# An antibody Fv against a bacterial ubiquitin-like domain

The binder covers a largely hydrophobic face of a bacterial ubiquitin-like domain-containing protein, formed by β-strands and neighbouring loops and bordered by charged residues.

Target sequence: MLVPLYGFLKGDTLGLIVLVDDHQPVRDITASLQQAAAPRVPPASHASVYFKGKRLEPHLTVGQAGLEPLDRVDVVPEEGDGV

Starting Fv: VH: QVQLQQSGTELKKPGASVKISCKATGYTLKYQVFEWIKQRPGHGLEWIGEILRGIDWTNYNENFKGKATFTANTSSNTVYMQLSSLTSEDSAVYYCARNDGPISAGYWGQGTLVTVSA VL: DIVMTQSQKFMSTSVGDRVSVTCKASQNIGNELAWYQEKPGQSPKTLIYSATNRYSGVPDRFTGSASGTDFTLTITNVQSEDLAEYFCQQDDKRPFTFGGGTKLEIK

Backbone model:
């Protein structure tokens, strides 16, 4: 089932809608959001997804994480990514 | 700058329907959420629901299911709300708003007055 | 549905004063609260999002604060153009809901 999310990438000036499916892993949110935000924010090889202040496990599905349509997620590049 | 322009004032009879347009100008995003809000004196503001322009996706407040229907032009920055089976309870100012980033509506239309009277 | 209560329907103040508009949520909503300003004859404008963040272009004399389920919009150095109705809205759970509004009069 399609799950549109409000994605907020740290370093971007815009909140963006990204489309994911409830069977996709949470880590796919980071790829989708970073692609949509380029080139405003250069993509990082590793980033974490936060929902209501809590870091989501990247291997959980969107559905398992309890994400619903138009929920806000924050995507934050992980420390040391540029090394 | 984003501006939302709504269609003009509507005078309708009970039992009729009405369709309100909301056109966004300014920067555009591939996917945009538009919200509809009802303002009636003595009843405050009510969130009617939301439509995601760019795909076929809508979400309604339960209190407005069967009353309101959202549509969008797939090739433009325009969304519509249709209100069916109008009664005097539907007399209100209706706003569209565009949610653009940190969640709450950031841009509001000028409002559309709908008056339902015999 | 989450009920948002603005117990002050009307407030009167003078230019240069400090005034606070309050809003209470019927349950914990975190910081998922917005404040709107509706001036006479104009559509609403967003002032504050996420309880404490000023929207782009909003003067710094408008500040938002939160304590538990109690939320406050504070206006310092009130100006004549602040004559408006102020609404809170929770955006934690759908359907999103609004407070009843507070009309601010400037003497």
């Amino acid at each position: 089932m399609l799950v549109p999310l409000y994605g907020f990438l740290k370093g971007d000036t815009l909140g963006l809608i990204v489309l994911v499916d409830d069977h996709q892993p949470v880590r796919d949110i980071t790829a989708s959001l970073q692609q949509a935000a380029a080139p405003r924010v250069p993509p990082a090889s590793h980033a974490s997804v936060y929902f209501k202040g809590k870091r989501l496990e990247p291997h959980l599905t969107v559905g398992q994480a309890g994400l619903e349509p138009l929920d806000r997620v924050d995507v934050v590049p992980e420390e040391g990514d540029g090394v | 700058q984003v501006q939302l322009q709504q269609s003009g004032t509507e005078l309708k009879k009970p039992g009729a329907s009405v369709k309100i347009s909301c056109k966004a100008t300014g920067y555009t995003l591939k996917y945009q959420v538009f919200e509809w809000i009802k303002q009636r004196p003595g009843h405050g503001l009510e969130w009617i629901g939301e439509i995601l322009r760019g795909i076929d996706w809508t979400n309604y407040n339960e209190n407005f299911k069967g009353k309101a229907t959202f549509t969008a032009n797939t090739s433009s920055n325009t969304v519509y709300m249709q209100l069916s089976s109008l009664t005097s309870e539907d007399s209100a100012v209706y706003y569209c708003a565009r949610n653009d980033g940190p969640i709450s509506a950031g841009y509001w239309g000028q409002g559309t007055l709908v008056t339902v009277s015999a | 549905d989450i009920v948002m209560t603005q117990s002050q329907k009307f407030m009167s103040t003078s230019v240069g004063d400090r005034v606070s508009v309050t809003c209470k949520a019927s349950q914990n909503i975190g910081n998922e609260l917005a404040w709107y300003q509706e001036k006479p004859g104009q559509s609403p404008k967003t002032l504050i999002y996420s309880a404490t963040n000023r929207y782009s272009g909003v003067p710094d004399r408008f500040t938002g604060s939160a304590s538990g389920t109690d939320f406050t919009l504070t206006i310092t150095n009130v100006q004549s153009e602040d004559l408006a109705e102020y609404f809170c809205q929770q955006d934690d759970k759908r359907p999103f809901t609004f407070g009843g509004g507070t009309k601010l009069e400037i003497k």

All structures and binding changes here come from a computational model's assessment of predicted interfaces, not from experiment. Binder residues are labelled heavy or light and numbered sequentially along each chain. Each mutant is built on and compared with the template, the best design so far.

## Mutant 1

What does heavy Glu50His + Trp57Leu do to complex formation?

Prediction: Complex formation is disfavoured. Both CDR-H2 positions still meet target Leu70, but heavy Leu57 trades target Pro69 for Pro4. Despite new contacts elsewhere, CDR-H3 loses its packing and hydrogen bond to target Tyr6. The broad tryptophan ring may support this arrangement better than leucine.

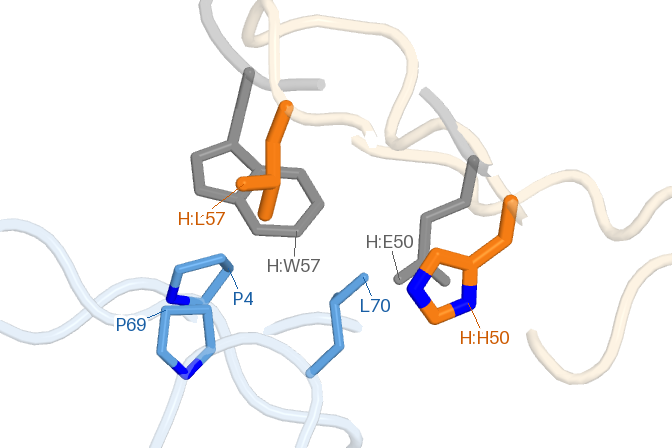
Heavy Glu50His + Trp57Leu near target Pro4, Pro69 and Leu70, with old side chains gray, new ones orange and target residues blue. The close-ups each come from a single predicted structure, whose polar contacts are dashed; the discussion ignores those that don't recur across predictions.

## Mutant 2

Is heavy Trp57Ala + Gly101Asp a concern for binding?

Prediction: Yes, binding worsens greatly, and no reliable pose emerges. Alanine removes the ring covering target Pro69 and Leu70, while aspartate adds charge where CDR-H3 grazed target Tyr6 and Gly15. Either could be responsible.

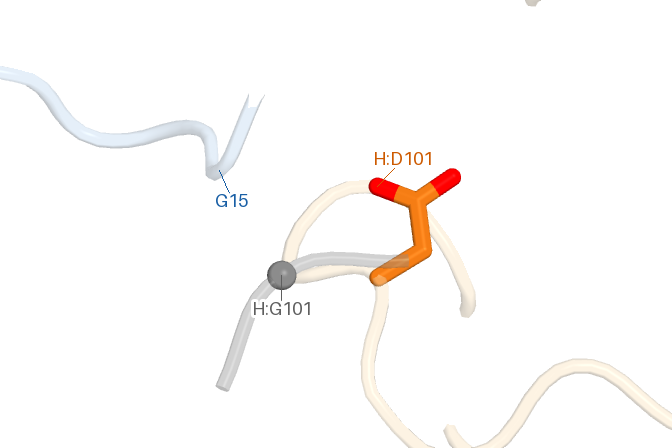
Heavy Gly101Asp near target Gly15, overlaid on the template's pose.

## Mutant 3

Does heavy Leu29Lys + light Arg94Tyr improve binding?

Prediction: No, it binds far worse, with no dependable pose. Heavy Leu29 in CDR-H1 lay against target Leu16, and light Arg94 in CDR-L3 against target Leu70. A charged lysine may suit the first hydrophobic neighbour poorly, and a rigid ring may not fit beside the second.

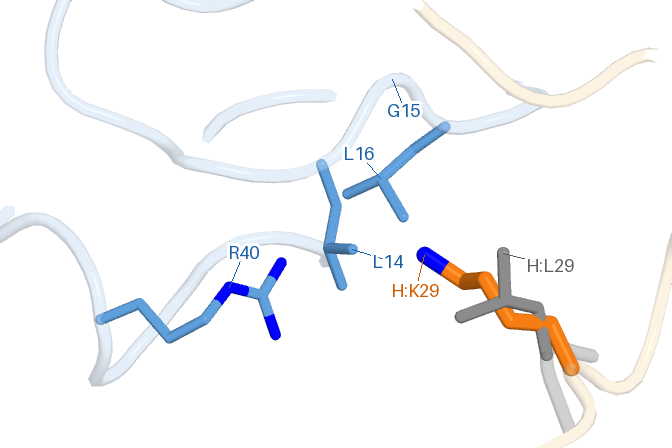
Heavy Leu29Lys overlaid on the template's pose, near target Leu14, Gly15, Leu16 and Arg40.

## Mutant 4

With heavy Tyr27His + Ile103Phe, is binding tightened or loosened?

Prediction: Seemingly neither, so the template stays. Heavy position 27 only brushes target Leu14 either way. In CDR-H3, heavy Phe103 keeps target Arg72 and exchanges Tyr6 for Phe8, while heavy Asn99 loses its hydrogen bond to target Tyr6. The new aromatic contact may offset the losses.

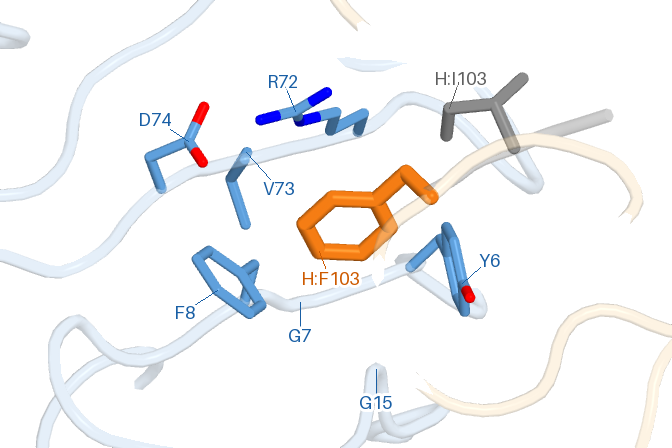
Heavy Ile103Phe among target residues including Tyr6, Phe8 and Arg72.

## Mutant 5

How does heavy Leu29Arg + Leu52Tyr change affinity?

Prediction: It probably falls sharply, and the pose becomes uncertain. Arginine brings charge beside target Leu16, while tyrosine may crowd the spot where heavy Leu52 of CDR-H2 met target Pro4 and Ile17.

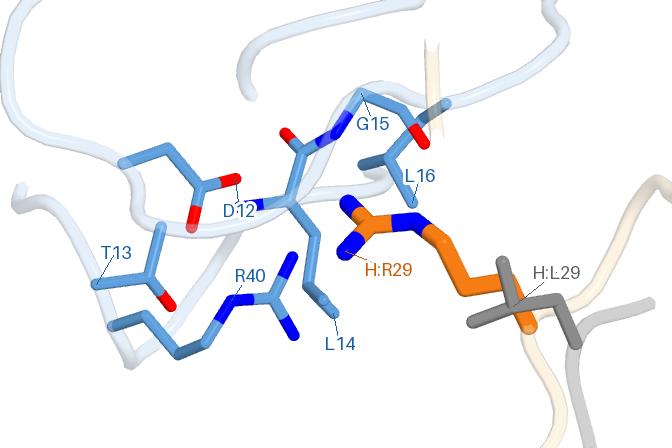
Heavy Leu29Arg overlaid on the template's pose, near target residues including Leu14, Leu16 and Arg40.

## Mutant 6

Would heavy Leu29Phe + Ile55Met bind less well than the template?

Prediction: Yes, less well. Heavy Phe29 retains target Leu16, and heavy Met55 in CDR-H2 adds target Pro4 to its Leu19 contact. However, heavy Leu52 loses target Ile17, suggesting that these hydrophobic replacements disturb the neighbouring fit.

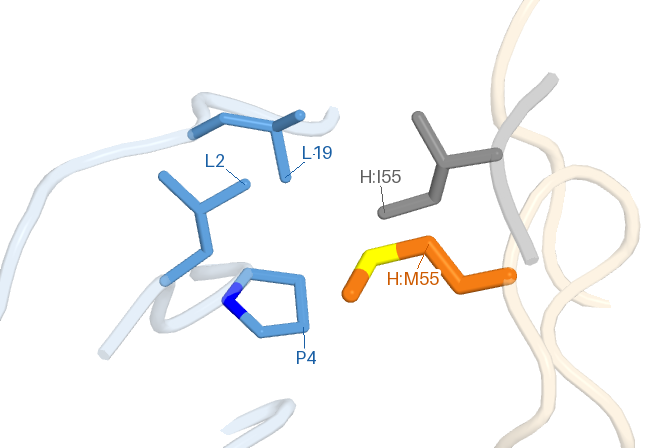
Heavy Ile55Met near target Leu2, Pro4 and Leu19.

## Mutant 7

What does heavy Leu52Met + Gly101Ala do to complex formation?

Prediction: It is essentially unaffected, and the template stays. Flexible, nonpolar methionine preserves the contacts with target Pro4 and Ile17. Heavy Ala101 now rests on target Tyr6 and Phe8, and heavy Pro102 reaches Phe8 too. Lost packing from heavy Glu50 and Ile103 may cancel those gains.

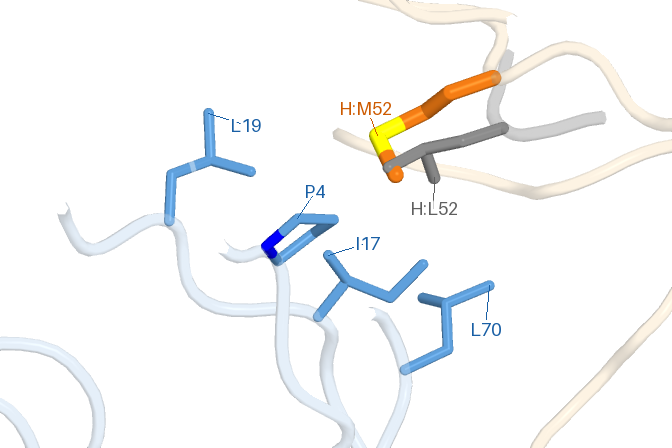
Heavy Leu52Met near target Pro4, Ile17, Leu19 and Leu70.

## Mutant 8

Is heavy Leu29Ile + Glu50Asp a concern for binding?

Prediction: Yes, binding worsens. Heavy Ile29 only grazes target Leu16, and the shorter heavy Asp50 hardly reaches target Leu70. Heavy Ile103 also leaves target Tyr6 and Arg72. Both mutations conserve chemistry, so shape and reach probably matter.

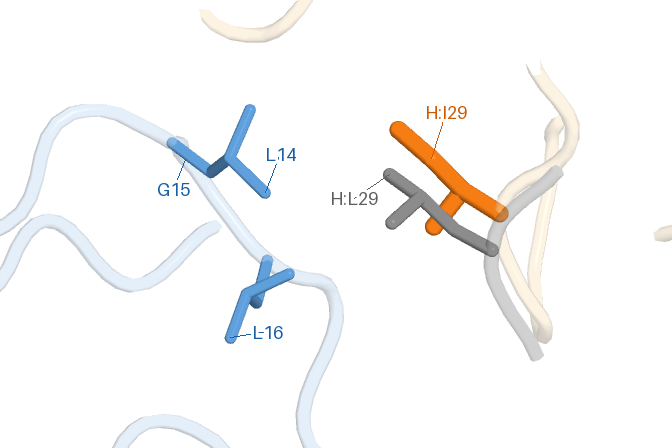
Heavy Leu29Ile near target Leu14, Gly15 and Leu16.

## Mutant 9

Does heavy Tyr31Val + Leu52Ser improve binding?

Prediction: No, it binds far worse and lacks a credible pose. Heavy Tyr31 in CDR-H1 covered target Ile17 and Leu19, while heavy Leu52 covered target Pro4 and Ile17. Shrinking both probably leaves this hydrophobic patch poorly buried.

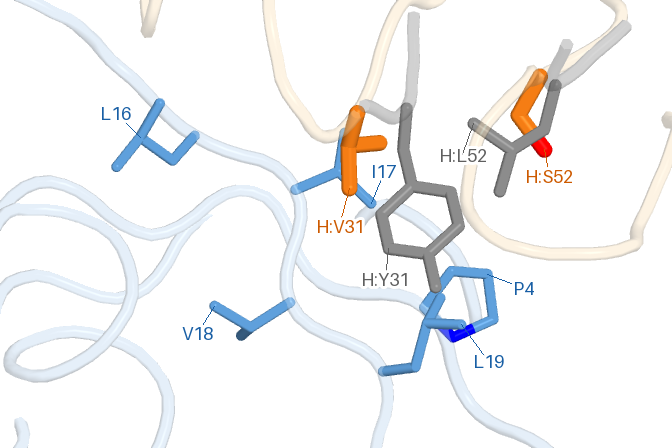
Heavy Tyr31Val + Leu52Ser overlaid on the template's pose, near target residues including Pro4, Ile17 and Leu19.

## Mutant 10

With heavy Leu29Tyr + Tyr31His, is binding tightened or loosened?

Prediction: Greatly loosened, by the look of it, with no trustworthy pose. Both CDR-H1 positions become more polar, which may suit their former partners, target Leu16, Ile17 and Leu19, poorly.

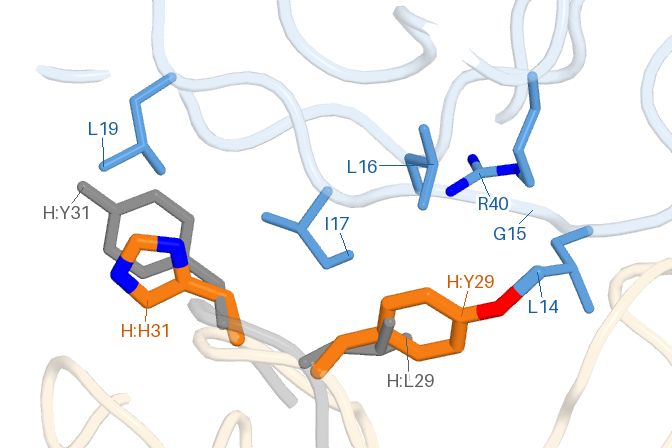
Heavy Leu29Tyr + Tyr31His near target residues including Leu16, Ile17 and Leu19.

## Mutant 11

How does heavy Tyr31Arg + Val33Tyr change affinity?

Prediction: It probably drops steeply, and no convincing pose remains. Arginine replaces the ring over target Ile17 and Leu19 with a charged chain. Heavy Val33 of CDR-H1 nestled among target Tyr6, Ile17 and Leu70, where tyrosine may be too large.

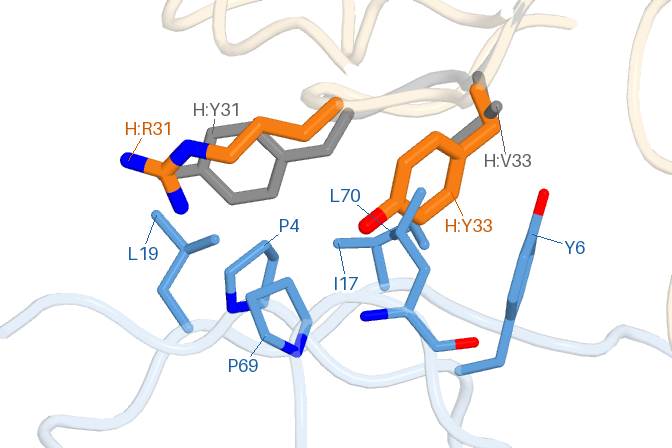
Heavy Tyr31Arg + Val33Tyr overlaid on the template's pose, near target residues including Tyr6, Ile17, Leu19 and Leu70.

## Mutant 12

Would heavy Pro102Arg + light Glu32Asp bind less well than the template?

Prediction: No, it binds better and becomes the template. Neither original residue made steady contact. Now heavy Arg102 in CDR-H3 lies against target Phe8, and light Asp32 in CDR-L1 grazes target Lys52. Arginine's long chain and flat cationic tip suit an aromatic neighbour. This may outweigh the loss of heavy Leu29's and Leu52's contacts with target Leu16 and Ile17, respectively, and of heavy Asn99's original hydrogen bond, though neither mutation is tested alone.

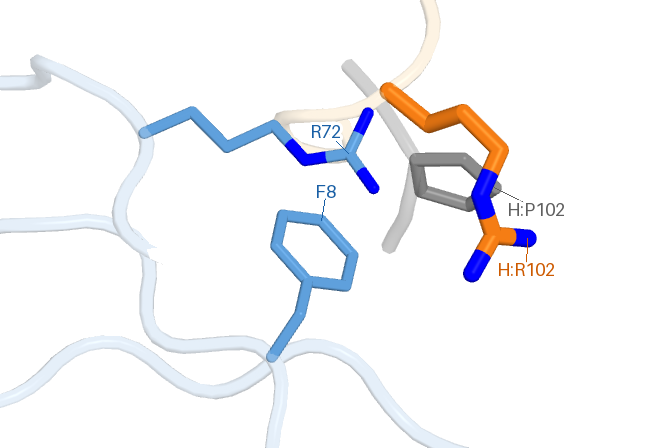
Heavy Pro102Arg near target Phe8 and Arg72.

## Mutant 13

What does heavy Val33Thr + Gly101Thr do to complex formation?

Prediction: It is strongly disfavoured. Heavy Val33 pressed against target Tyr6 and Leu70, whereas the similarly sized but polar threonine only brushes target Ile17 and Leu70. Heavy Thr101 makes only faint contacts, and heavy Trp57 loses target Pro4. A hydroxyl in valine's nonpolar niche may be costly, as may branching at heavy position 101.

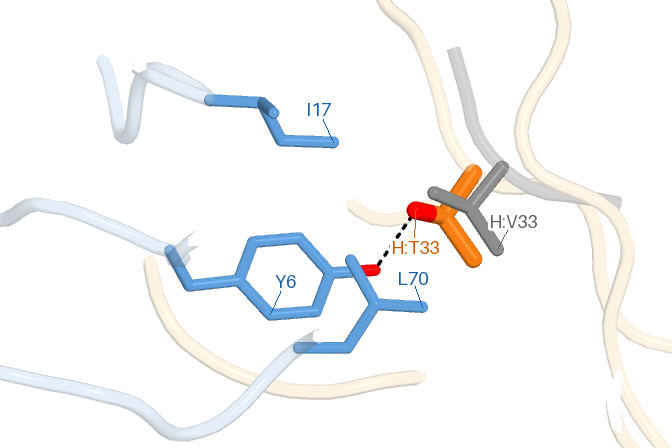
Heavy Val33Thr near target Tyr6, Ile17 and Leu70.

## Mutant 14

Is heavy Glu50Phe + Ile55Phe a concern for binding?

Prediction: Yes, binding worsens severely, leaving the pose unresolved. These CDR-H2 positions met target Leu70 and Leu19, respectively. Phenylalanine matches those partners chemically, so its bulk is a likelier problem.

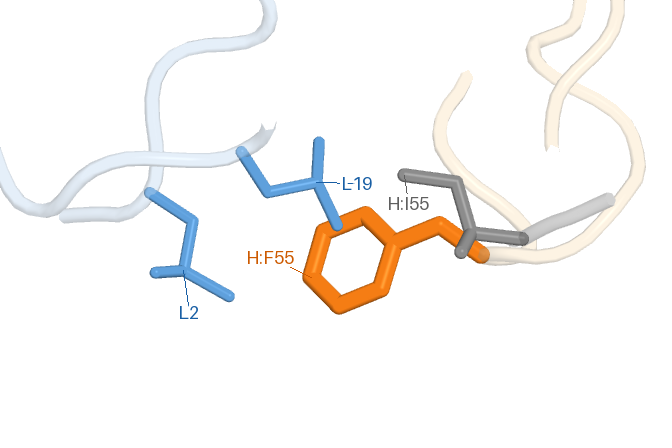
Heavy Ile55Phe near target Leu2 and Leu19.

## Mutant 15

Does heavy Val33Pro + Asn99His improve binding?

Prediction: No, it binds far worse. Heavy His99 in CDR-H3 keeps the template's backbone hydrogen bond to target Tyr6 and adds packing there. Heavy Pro33, however, exchanges target Tyr6 and Leu70 for Ile17 alone. Losing valine's central fit is a plausible cause.

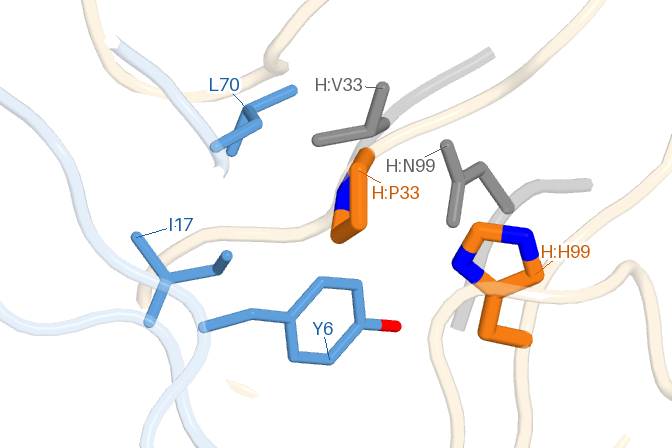
Heavy Val33Pro + Asn99His near target Tyr6, Ile17 and Leu70.

## Mutant 16

With heavy Asp100Thr + Gly106Ala, is binding tightened or loosened?

Prediction: Tightened, by the look of it, and both CDR-H3 mutations are kept. Heavy position 100 still only skims target Tyr6 and Phe8, and heavy position 106 still makes no steady contact. The gains lie elsewhere: heavy Arg102 forms a salt bridge with target Asp74, and heavy Val33 regains target Ile17. Removing a negative charge and a flexible glycine may settle the loop.

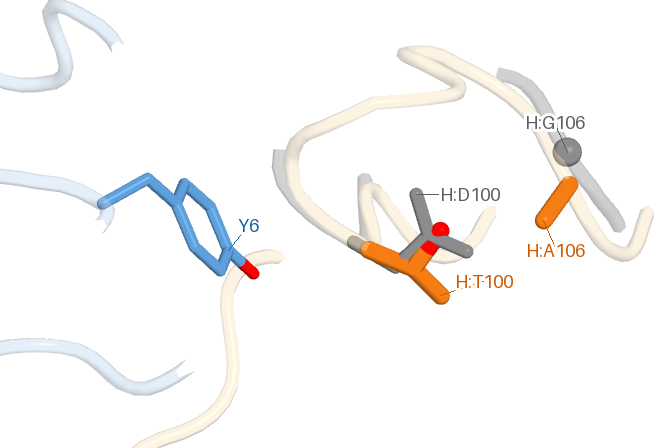
Heavy Asp100Thr + Gly106Ala with target Tyr6.

## What this target wants from a binder

The best design is Mutant 16, carrying heavy Asp100Thr + Pro102Arg + Gly106Ala + light Glu32Asp. It is predicted to bind far better than the starting Fv, with a confidently modelled interface.

Final Fv: VH: QVQLQQSGTELKKPGASVKISCKATGYTLKYQVFEWIKQRPGHGLEWIGEILRGIDWTNYNENFKGKATFTANTSSNTVYMQLSSLTSEDSAVYYCARNTGRISAAYWGQGTLVTVSA VL: DIVMTQSQKFMSTSVGDRVSVTCKASQNIGNDLAWYQEKPGQSPKTLIYSATNRYSGVPDRFTGSASGTDFTLTITNVQSEDLAEYFCQQDDKRPFTFGGGTKLEIK

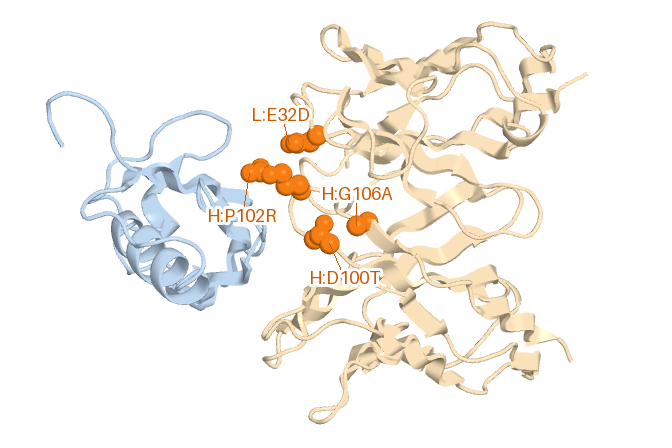
The final complex, with the target pale blue, the binder pale orange and side chains that differ from the start as orange spheres.

The predictions favour a closely fitted hydrophobic centre: small, nonpolar heavy Val33 among target Tyr6, Ile17 and Leu70, aromatic heavy Tyr31 over target Ile17 and Leu19, and broad heavy Trp57 over target Pro4, Pro69 and Leu70. Medium-sized nonpolar side chains suit heavy positions 52 and 55, while long heavy Glu50 and light Arg94 reach target Leu70.

At the rim, they favour complementary charge. Heavy Arg102 meets target Phe8 and Asp74, light Asp32 and Asp91 pair with target Arg72, and light Asp92 pairs with target Lys52. Heavy Asn99 and Gly101 add backbone hydrogen bonds to target Tyr6 and Arg72, respectively.

Because every mutation comes paired, single-position lessons remain inferences. The predictions argue against shrinking the aromatic residues, crowding the centre with new rings, adding charge or polarity along CDR-H1's hydrophobic contacts, and placing anything larger than alanine at heavy position 101.